Minibinder design against riboflavin kinase

The target is riboflavin kinase from a Candidatus Bathyarchaeota archaeon.

Target sequence: MAERAKTNLKNHDFLTVGNFEKLICVEGRVFSGSGEGAKFTGLPWFKRQIIEVFGFTPYPGTLNLKLDEEGKRLRRVLEVNPTVIASENGYCRGKCFKARLGFIDVVVIIPEVEGYPDDMLEVVAPVNLRESFGLKDGELVVLSIVLE

Starting binder sequence: KSKLSLKEFLERAIEILDNTPPNKFLVKLVKFLKRVIPNFDITLNDLYKLFFEIDEYFAKKFKKSPNEEEKRDFQRKWFRLQVRFIRKVRRQER

Backbone model:
Amino acid sequence: MAERAKTNLKNHDFLTVGNFEKLICVEGRVFSGSGEGAKFTGLPWFKRQIIEVFGFTPYPGTLNLKLDEEGKRLRRVLEVNPTVIASENGYCRGKCFKARLGFIDVVVIIPEVEGYPDDMLEVVAPVNLRESFGLKDGELVVLSIVLE
Amino acid sequence: KSKLSLKEFLERAIEILDNTPPNKFLVKLVKFLKRVIPNFDITLNDLYKLFFEIDEYFAKKFKKSPNEEEKRDFQRKWFRLQVRFIRKVRRQER
Repeated sequence: MAERAKTNLKNHDFLTVGNFEKLICVEGRVFSGSGEGAKFTGLPWFKRQIIEVFGFTPYPGTLNLKLDEEGKRLRRVLEVNPTVIASENGYCRGKCFKARLGFIDVVVIIPEVEGYPDDMLEVVAPVNLRESFGLKDGELVVLSIVLE
Repeated sequence: KSKLSLKEFLERAIEILDNTPPNKFLVKLVKFLKRVIPNFDITLNDLYKLFFEIDEYFAKKFKKSPNEEEKRDFQRKWFRLQVRFIRKVRRQER
């Protein structure tokens, strides 16, 4: 049987092996914070930078995730090459990482503030993630995060 | 004993989805994953990458969906199934 069948080379990035090499997957459990995420995600300078750098208009607030020991280790790996957004008017800078939750493009944020927990991540998205996924406190989510 | 590459698993999954009506996507994916995961040497990292690429497939497939409620319901169900499979594989790798 002649099997030199033309490869299905349909230039689909979806099927390329290269896309697999730049992801790490982090598990986290949803928890309720103090509401600080709604404050900074509503600021014009934050919204402008998210739109300009990551291409979406952020929904106010963050989804807060608690990490286990493996998640903490992976967070340290991420922090080697962050995208840093500038702050205005007394807010600290934030380390940002392009990510996906399900098929929603999101941004993971680690504020550069002293005392920020080492077992926490905050997620900014174009939609309300709790409503979109029906998430309650304690539920597990998985983030696919792009390494730069 | 048989090892398939991640690319081969993805191609098989996409072929199934391409031949399946949308209302049966999850049923067919669950059957596929239940058959493949225990019979091949799939790592947790492989599973993460497979799910990422299937999410890309669905993002393209539902980009012009006229029914946002059905799209959102599908997203929730698929996301929960992913978490369940990840948990199962994680327990097996211990």

All structures and binding effects described here are computed, not measured.

Step 1 makes the binder mutations F52M, R72I and R76M. Phe52, on helix 3, rests against target Leu23 and Arg100. On helix 4, Arg72 grazes target Ser132, while Arg76 touches target Phe133 and hydrogen-bonds to the backbone of Glu131 and Ser132. Compared with the starting design, the variant ranks lower for predicted binding and is dropped. It has no reliable pose. Losing the aromatic ring or the hydrogen bonds could be responsible.

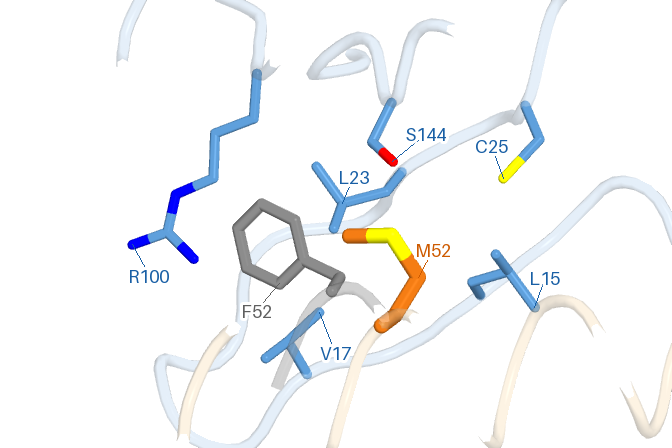
F52M, with the old side chain in gray, the new one in orange and target residues, including Leu23 and Arg100, in blue. The close-ups each come from a single predicted structure, whose polar contacts are dashed; some don't hold up in repeat predictions, and the text doesn't count them.

Step 2 combines K49N and I54H on helix 3 with R87S on helix 4. Lys49 lies against target Phe20, Ile54 makes no lasting contact, and Arg87 sits near the like-charged target Arg29. With these mutations, binding is expected to weaken sharply, and no dependable pose emerges. Removing a repulsion ought to help, so the cost may lie in helix 3, where asparagine and histidine could destabilize the fold.

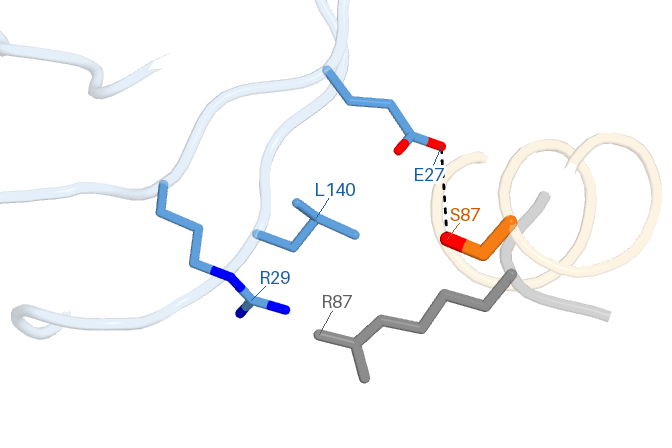
R87S beside target Glu27, Arg29 and Leu140.

Step 3 pairs Y48F on helix 3 with R90K on helix 4. Tyr48 touches target Cys25 and hydrogen-bonds to target Glu27, which also forms a salt bridge with binder Arg90. The predicted effect on binding is about neutral, and the starting design stays. Phe48 keeps the packing and Lys90 the salt bridge, suggesting that the tyrosine's hydrogen bond is dispensable here.

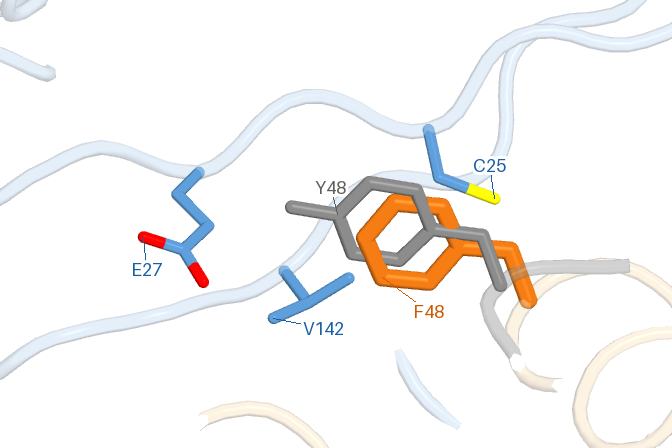
Y48F with target Cys25, Glu27 and Val142.

Step 4 tries L6A and F52Y. Leu6, on helix 1, has no steady partner, and Phe52 meets target Leu23 and Arg100. Against the best design so far, the variant ranks about equally for predicted binding and is not kept. Ala6 brushes target Leu15, and Tyr52 retains the phenylalanine's contacts, so this site seems to accept either ring.

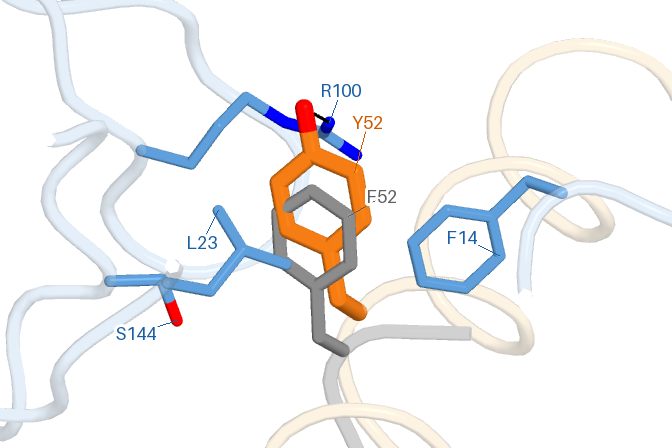
F52Y among target Phe14, Leu23, Arg100 and Ser144.

Step 5 introduces Y48R and E53M on helix 3. Tyr48 contacts target Cys25 and Glu27, and Glu53 leans on target Phe14. When both are applied, modelled binding should remain much the same, and neither is retained. Arg48 still reaches target Cys25, plausibly through its long aliphatic stem. Met53 touches target Phe14 and Phe20, with no net gain for the pair.

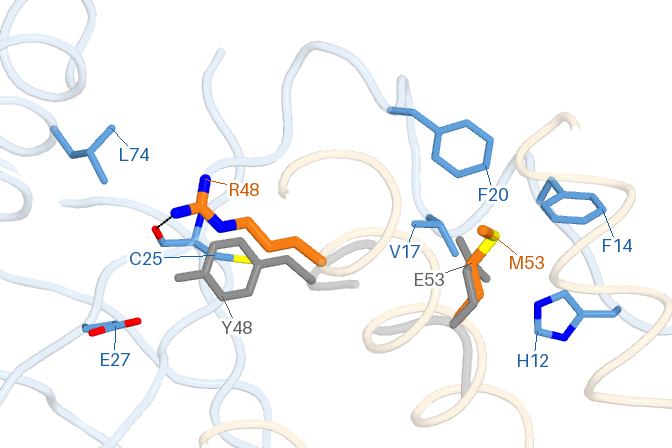
E53M and Y48R near target Phe14, Phe20, Cys25 and Glu27.

Step 6 makes E53P, I54V and Q75I. Glu53 touches target Phe14, Ile54 has no regular contact, and Gln75, on helix 4, lies against target Phe103. The predicted effect is strongly unfavorable for binding, and the variant cannot be placed with confidence. Proline lacks the backbone NH that a helix relies on, making it the likeliest cause, though it is not tested alone.

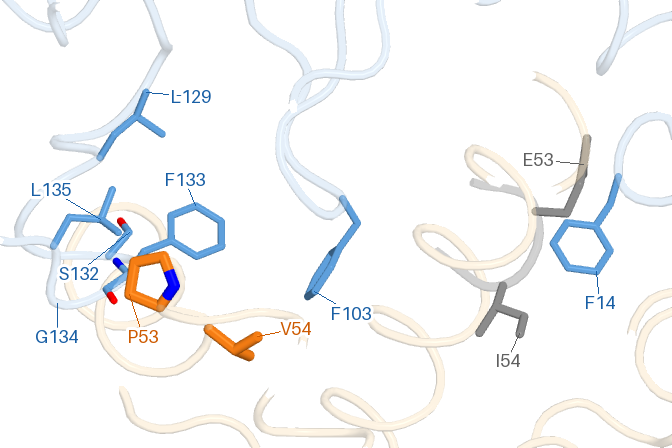
E53P and I54V, laid onto the earlier design's pose, with target residues including Phe14, Phe103 and Phe133.

Step 7 combines K49D and V83W. Lys49 contacts target Phe20, and Val83, on helix 4, contacts target Leu140. Benchmarked against the best design so far, the variant ranks lower for predicted binding. Its pose is uncertain. Aspartate might be repelled by target Glu21, or tryptophan might be too bulky for the valine's space.

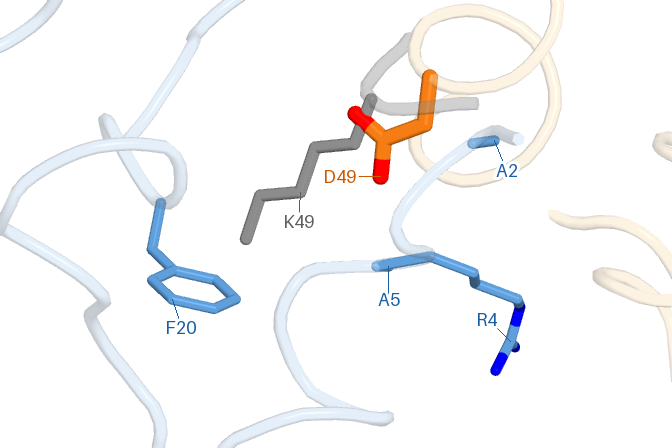
K49D with target Ala2, Arg4, Ala5 and Phe20.

Step 8 tries L10W on helix 1 and I86V on helix 4. Leu10 sits against target Phe14, and Ile86 against target Val142. With this pair, binding is expected to stay about level, and the variant is set aside. The binder shifts, leaving Trp10 without a steady contact and Val86 on target Cys25. The rearrangement may compensate for the changes in size.

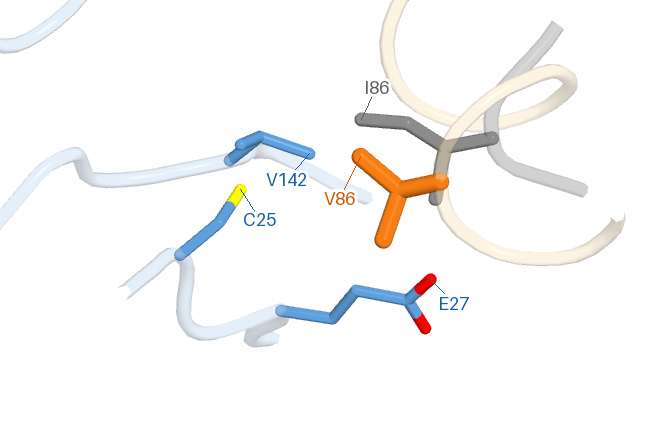
I86V near target Cys25, Glu27 and Val142.

Step 9 introduces E53N and Y57W on helix 3. Glu53 rests on target Phe14, while Tyr57 has no consistent partner. The computed effect is unfavorable for binding, and the starting design remains in place. There is no trustworthy pose to explain this, although asparagine's low helix propensity may contribute.

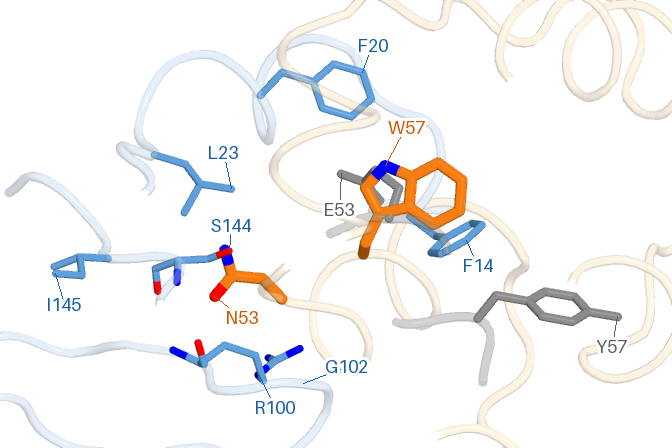
E53N and Y57W, laid onto the earlier design's pose, with target residues including Phe14, Phe20 and Arg100.

Step 10 makes K49Q and A59G on helix 3. Lys49 touches target Phe20, and Ala59 only grazes target Phe103. Against the best design so far, the variant ranks far higher for predicted binding, and both mutations are carried forward. Gln49 hydrogen-bonds to the backbone of target Glu21, while Gly59 remains marginal. Binder Phe52 gains packing against target Glu21 and Val146, and its backbone hydrogen-bonds to target Arg100. Glutamine may offer a reach that asparagine and aspartate lack, though its effect cannot be separated from the glycine's.

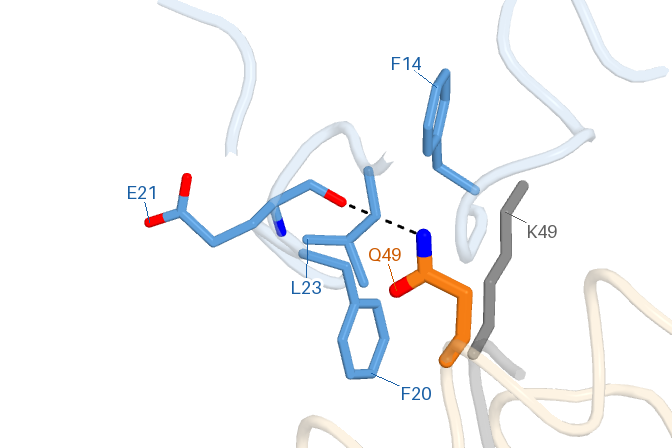
K49Q among target Phe14, Phe20, Glu21 and Leu23.

Step 11 combines Y48H, R76F and F79E. Tyr48 now covers target Cys25 and Val142. Arg76 touches target Phe133 and bonds to the backbone just before it, and Phe79, on helix 4, nestles among target Leu101, Phe133 and Val141. With these mutations, predicted binding weakens greatly, so they are discarded. No reliable pose is found. A charge in that hydrophobic patch is probably costly, and the loss of the arginine's hydrogen bonds may add to it.

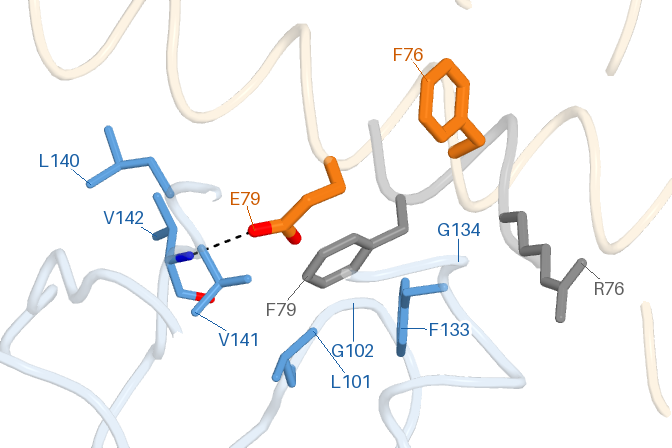
F79E and R76F with target residues including Leu101, Phe133 and Val141.

Step 12 pairs L10T with F52M. Leu10 lies against target Leu15 and Phe20, and Phe52 against target Glu21, Leu23, Arg100, Ser144 and Val146. The predicted effect is very unfavorable for binding, and the pose is unresolved. Both Met52 variants lose ground while the Tyr52 variant holds level, which suggests a preference for a ring. Threonine could also weaken the packing of helix 1.

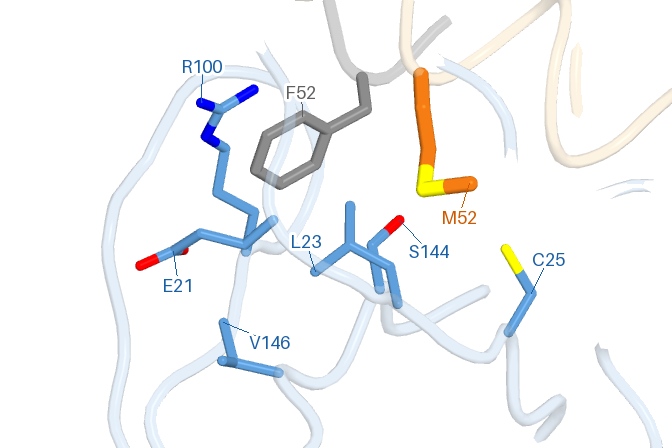
F52M among target Glu21, Leu23, Arg100, Ser144 and Val146.

Step 13 tries D55Q and R90K. Asp55, on helix 3, touches target Gly102 and Phe103, and Arg90 forms salt bridges with target Glu27 and Asp68. Compared with the best design so far, the variant ranks far higher for predicted binding, and both mutations are kept. In a shifted pose, Gln55 adds a hydrogen bond to the backbone of target Gly102, and Lys90 holds target Glu27. Binder Tyr48 bonds to that glutamate again, and binder Lys63 pairs with target Asp105. Since R90K appears in the neutral step 3, the likelier contributor is Gln55, whose amide can donate a hydrogen bond where aspartate cannot, but neither is isolated.

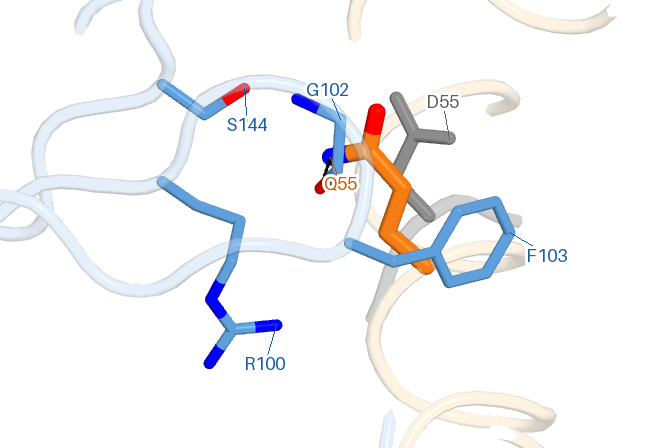
D55Q near target Arg100, Gly102 and Phe103, with the old binder laid onto the new pose.

Step 14 makes Y48A and F58L on helix 3. Tyr48 spans target Cys25, Glu27 and Val142, and Phe58 skims target Phe103. When these are applied, binding is expected to weaken severely, so neither is kept. The binder shifts and Leu58 settles on target Phe103, but Ala48 reaches only target Cys25. As phenylalanine and arginine were tolerated at binder position 48, lost bulk is a plausible cause.

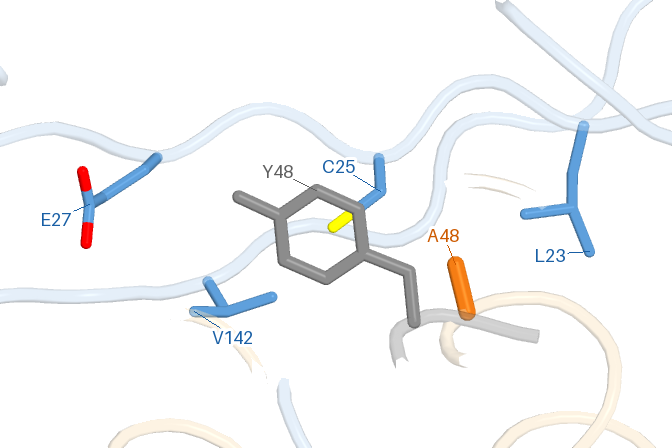
Y48A beside target Leu23, Cys25, Glu27 and Val142.

Step 15 introduces E53V and Y57N. Glu53 contacts target Phe14, and Tyr57 just reaches target His12. The computed effect on binding is roughly neutral, and the step 13 design stays. Val53 moves onto target Val17, which Asn57 also brushes. This edge of the interface appears able to trade one loop contact for another.

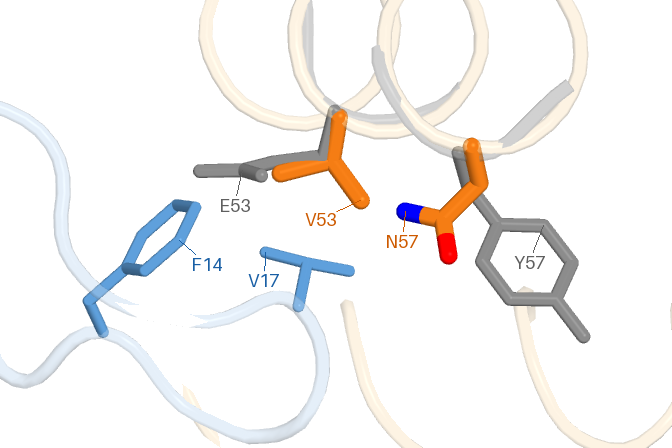
E53V and Y57N near target Phe14 and Val17, with the old binder laid onto the new pose.

Step 16 combines Q55S, Q75L and F79N. Gln55 contacts target Gly102 and Phe103. Gln75 lies along target Gly102 to Ile104 and Phe133, bonding to the backbone of Phe103, and Phe79 sits against target Leu101, Phe133 and Leu135. Benchmarked against the best design so far, the variant ranks higher for predicted binding, and all three are carried forward. The pose shifts, Ser55 keeps the backbone bond to target Gly102, and Leu75 fits against target Phe103, Ile104 and Phe133. Asn79 touches target Phe133 and Val141 and hydrogen-bonds to the backbone of Leu140 and Val142. A neutral amide both donates and accepts hydrogen bonds, so it may suit this strand better than glutamate, though the gain belongs to the set.

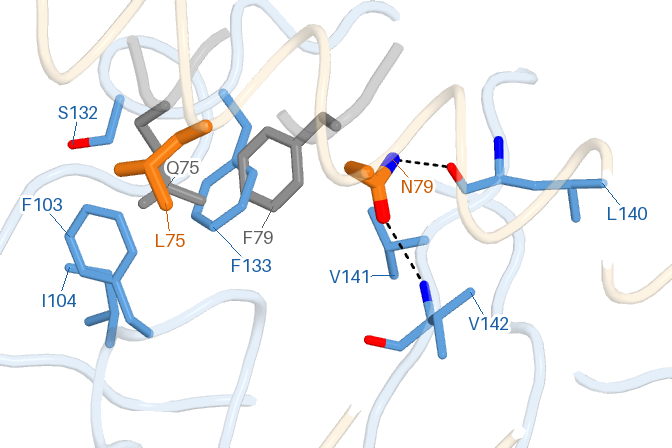
Q75L and F79N with target Phe103, Ile104, Phe133 and Leu140 to Val142.

Step 17 tries I14V on helix 1 and W78L on helix 4. Ile14 rests on target Leu15, and Trp78 lightly touches target Gly102. With both applied, modelled binding should weaken, and they are dropped. Neither smaller side chain keeps a steady contact, the pose shifts, and binder Gln49 loses its bond to target Glu21. The larger residues may help hold the helices in position.

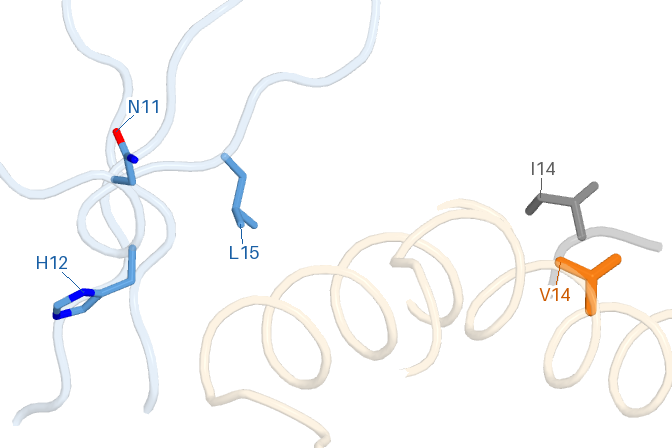
I14V near target Asn11, His12 and Leu15.

The best design overall comes from step 16. It carries K49Q, D55S, A59G, Q75L, F79N and R90K relative to the start, ranks far above it for predicted binding, and has a confidently modelled interface.

Final binder sequence: KSKLSLKEFLERAIEILDNTPPNKFLVKLVKFLKRVIPNFDITLNDLYQLFFEISEYFGKKFKKSPNEEEKRDFLRKWNRLQVRFIRKVKRQER

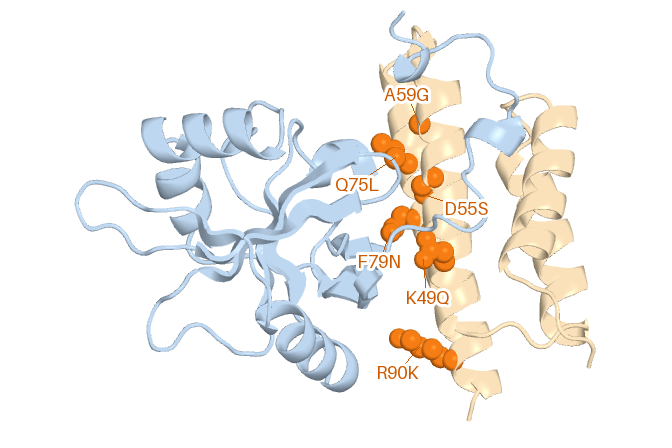
The final complex, with the target in pale blue, the binder in pale orange and side chains that differ from the start as orange spheres.

The predictions favor a binder whose helices 3 and 4 combine hydrophobic packing with hydrogen bonds to the target's backbone, although every preference is inferred from mutations made in groups. On helix 3, they favor a large side chain at 48 over target Cys25 and an aromatic ring at 52 against target Leu23 and Arg100. Glutamine at 49 and a neutral polar residue at 55 reach the backbone of target Glu21 and Gly102, respectively. On helix 4, they favor leucine at 75 against target Phe103 and Phe133, asparagine at 79 along target Leu140 to Val142, and a positive charge at 90 for target Glu27. Binder Arg76 seems worth keeping beside target Phe133, as do binder Leu10 and Ile14 against the target loop around Leu15.

The binder substitutions to avoid are those most plausibly tied to weaker predicted binding: alanine at 48, asparagine or aspartate at 49, methionine at 52, proline or asparagine at 53, glutamate at 79 and tryptophan at 83.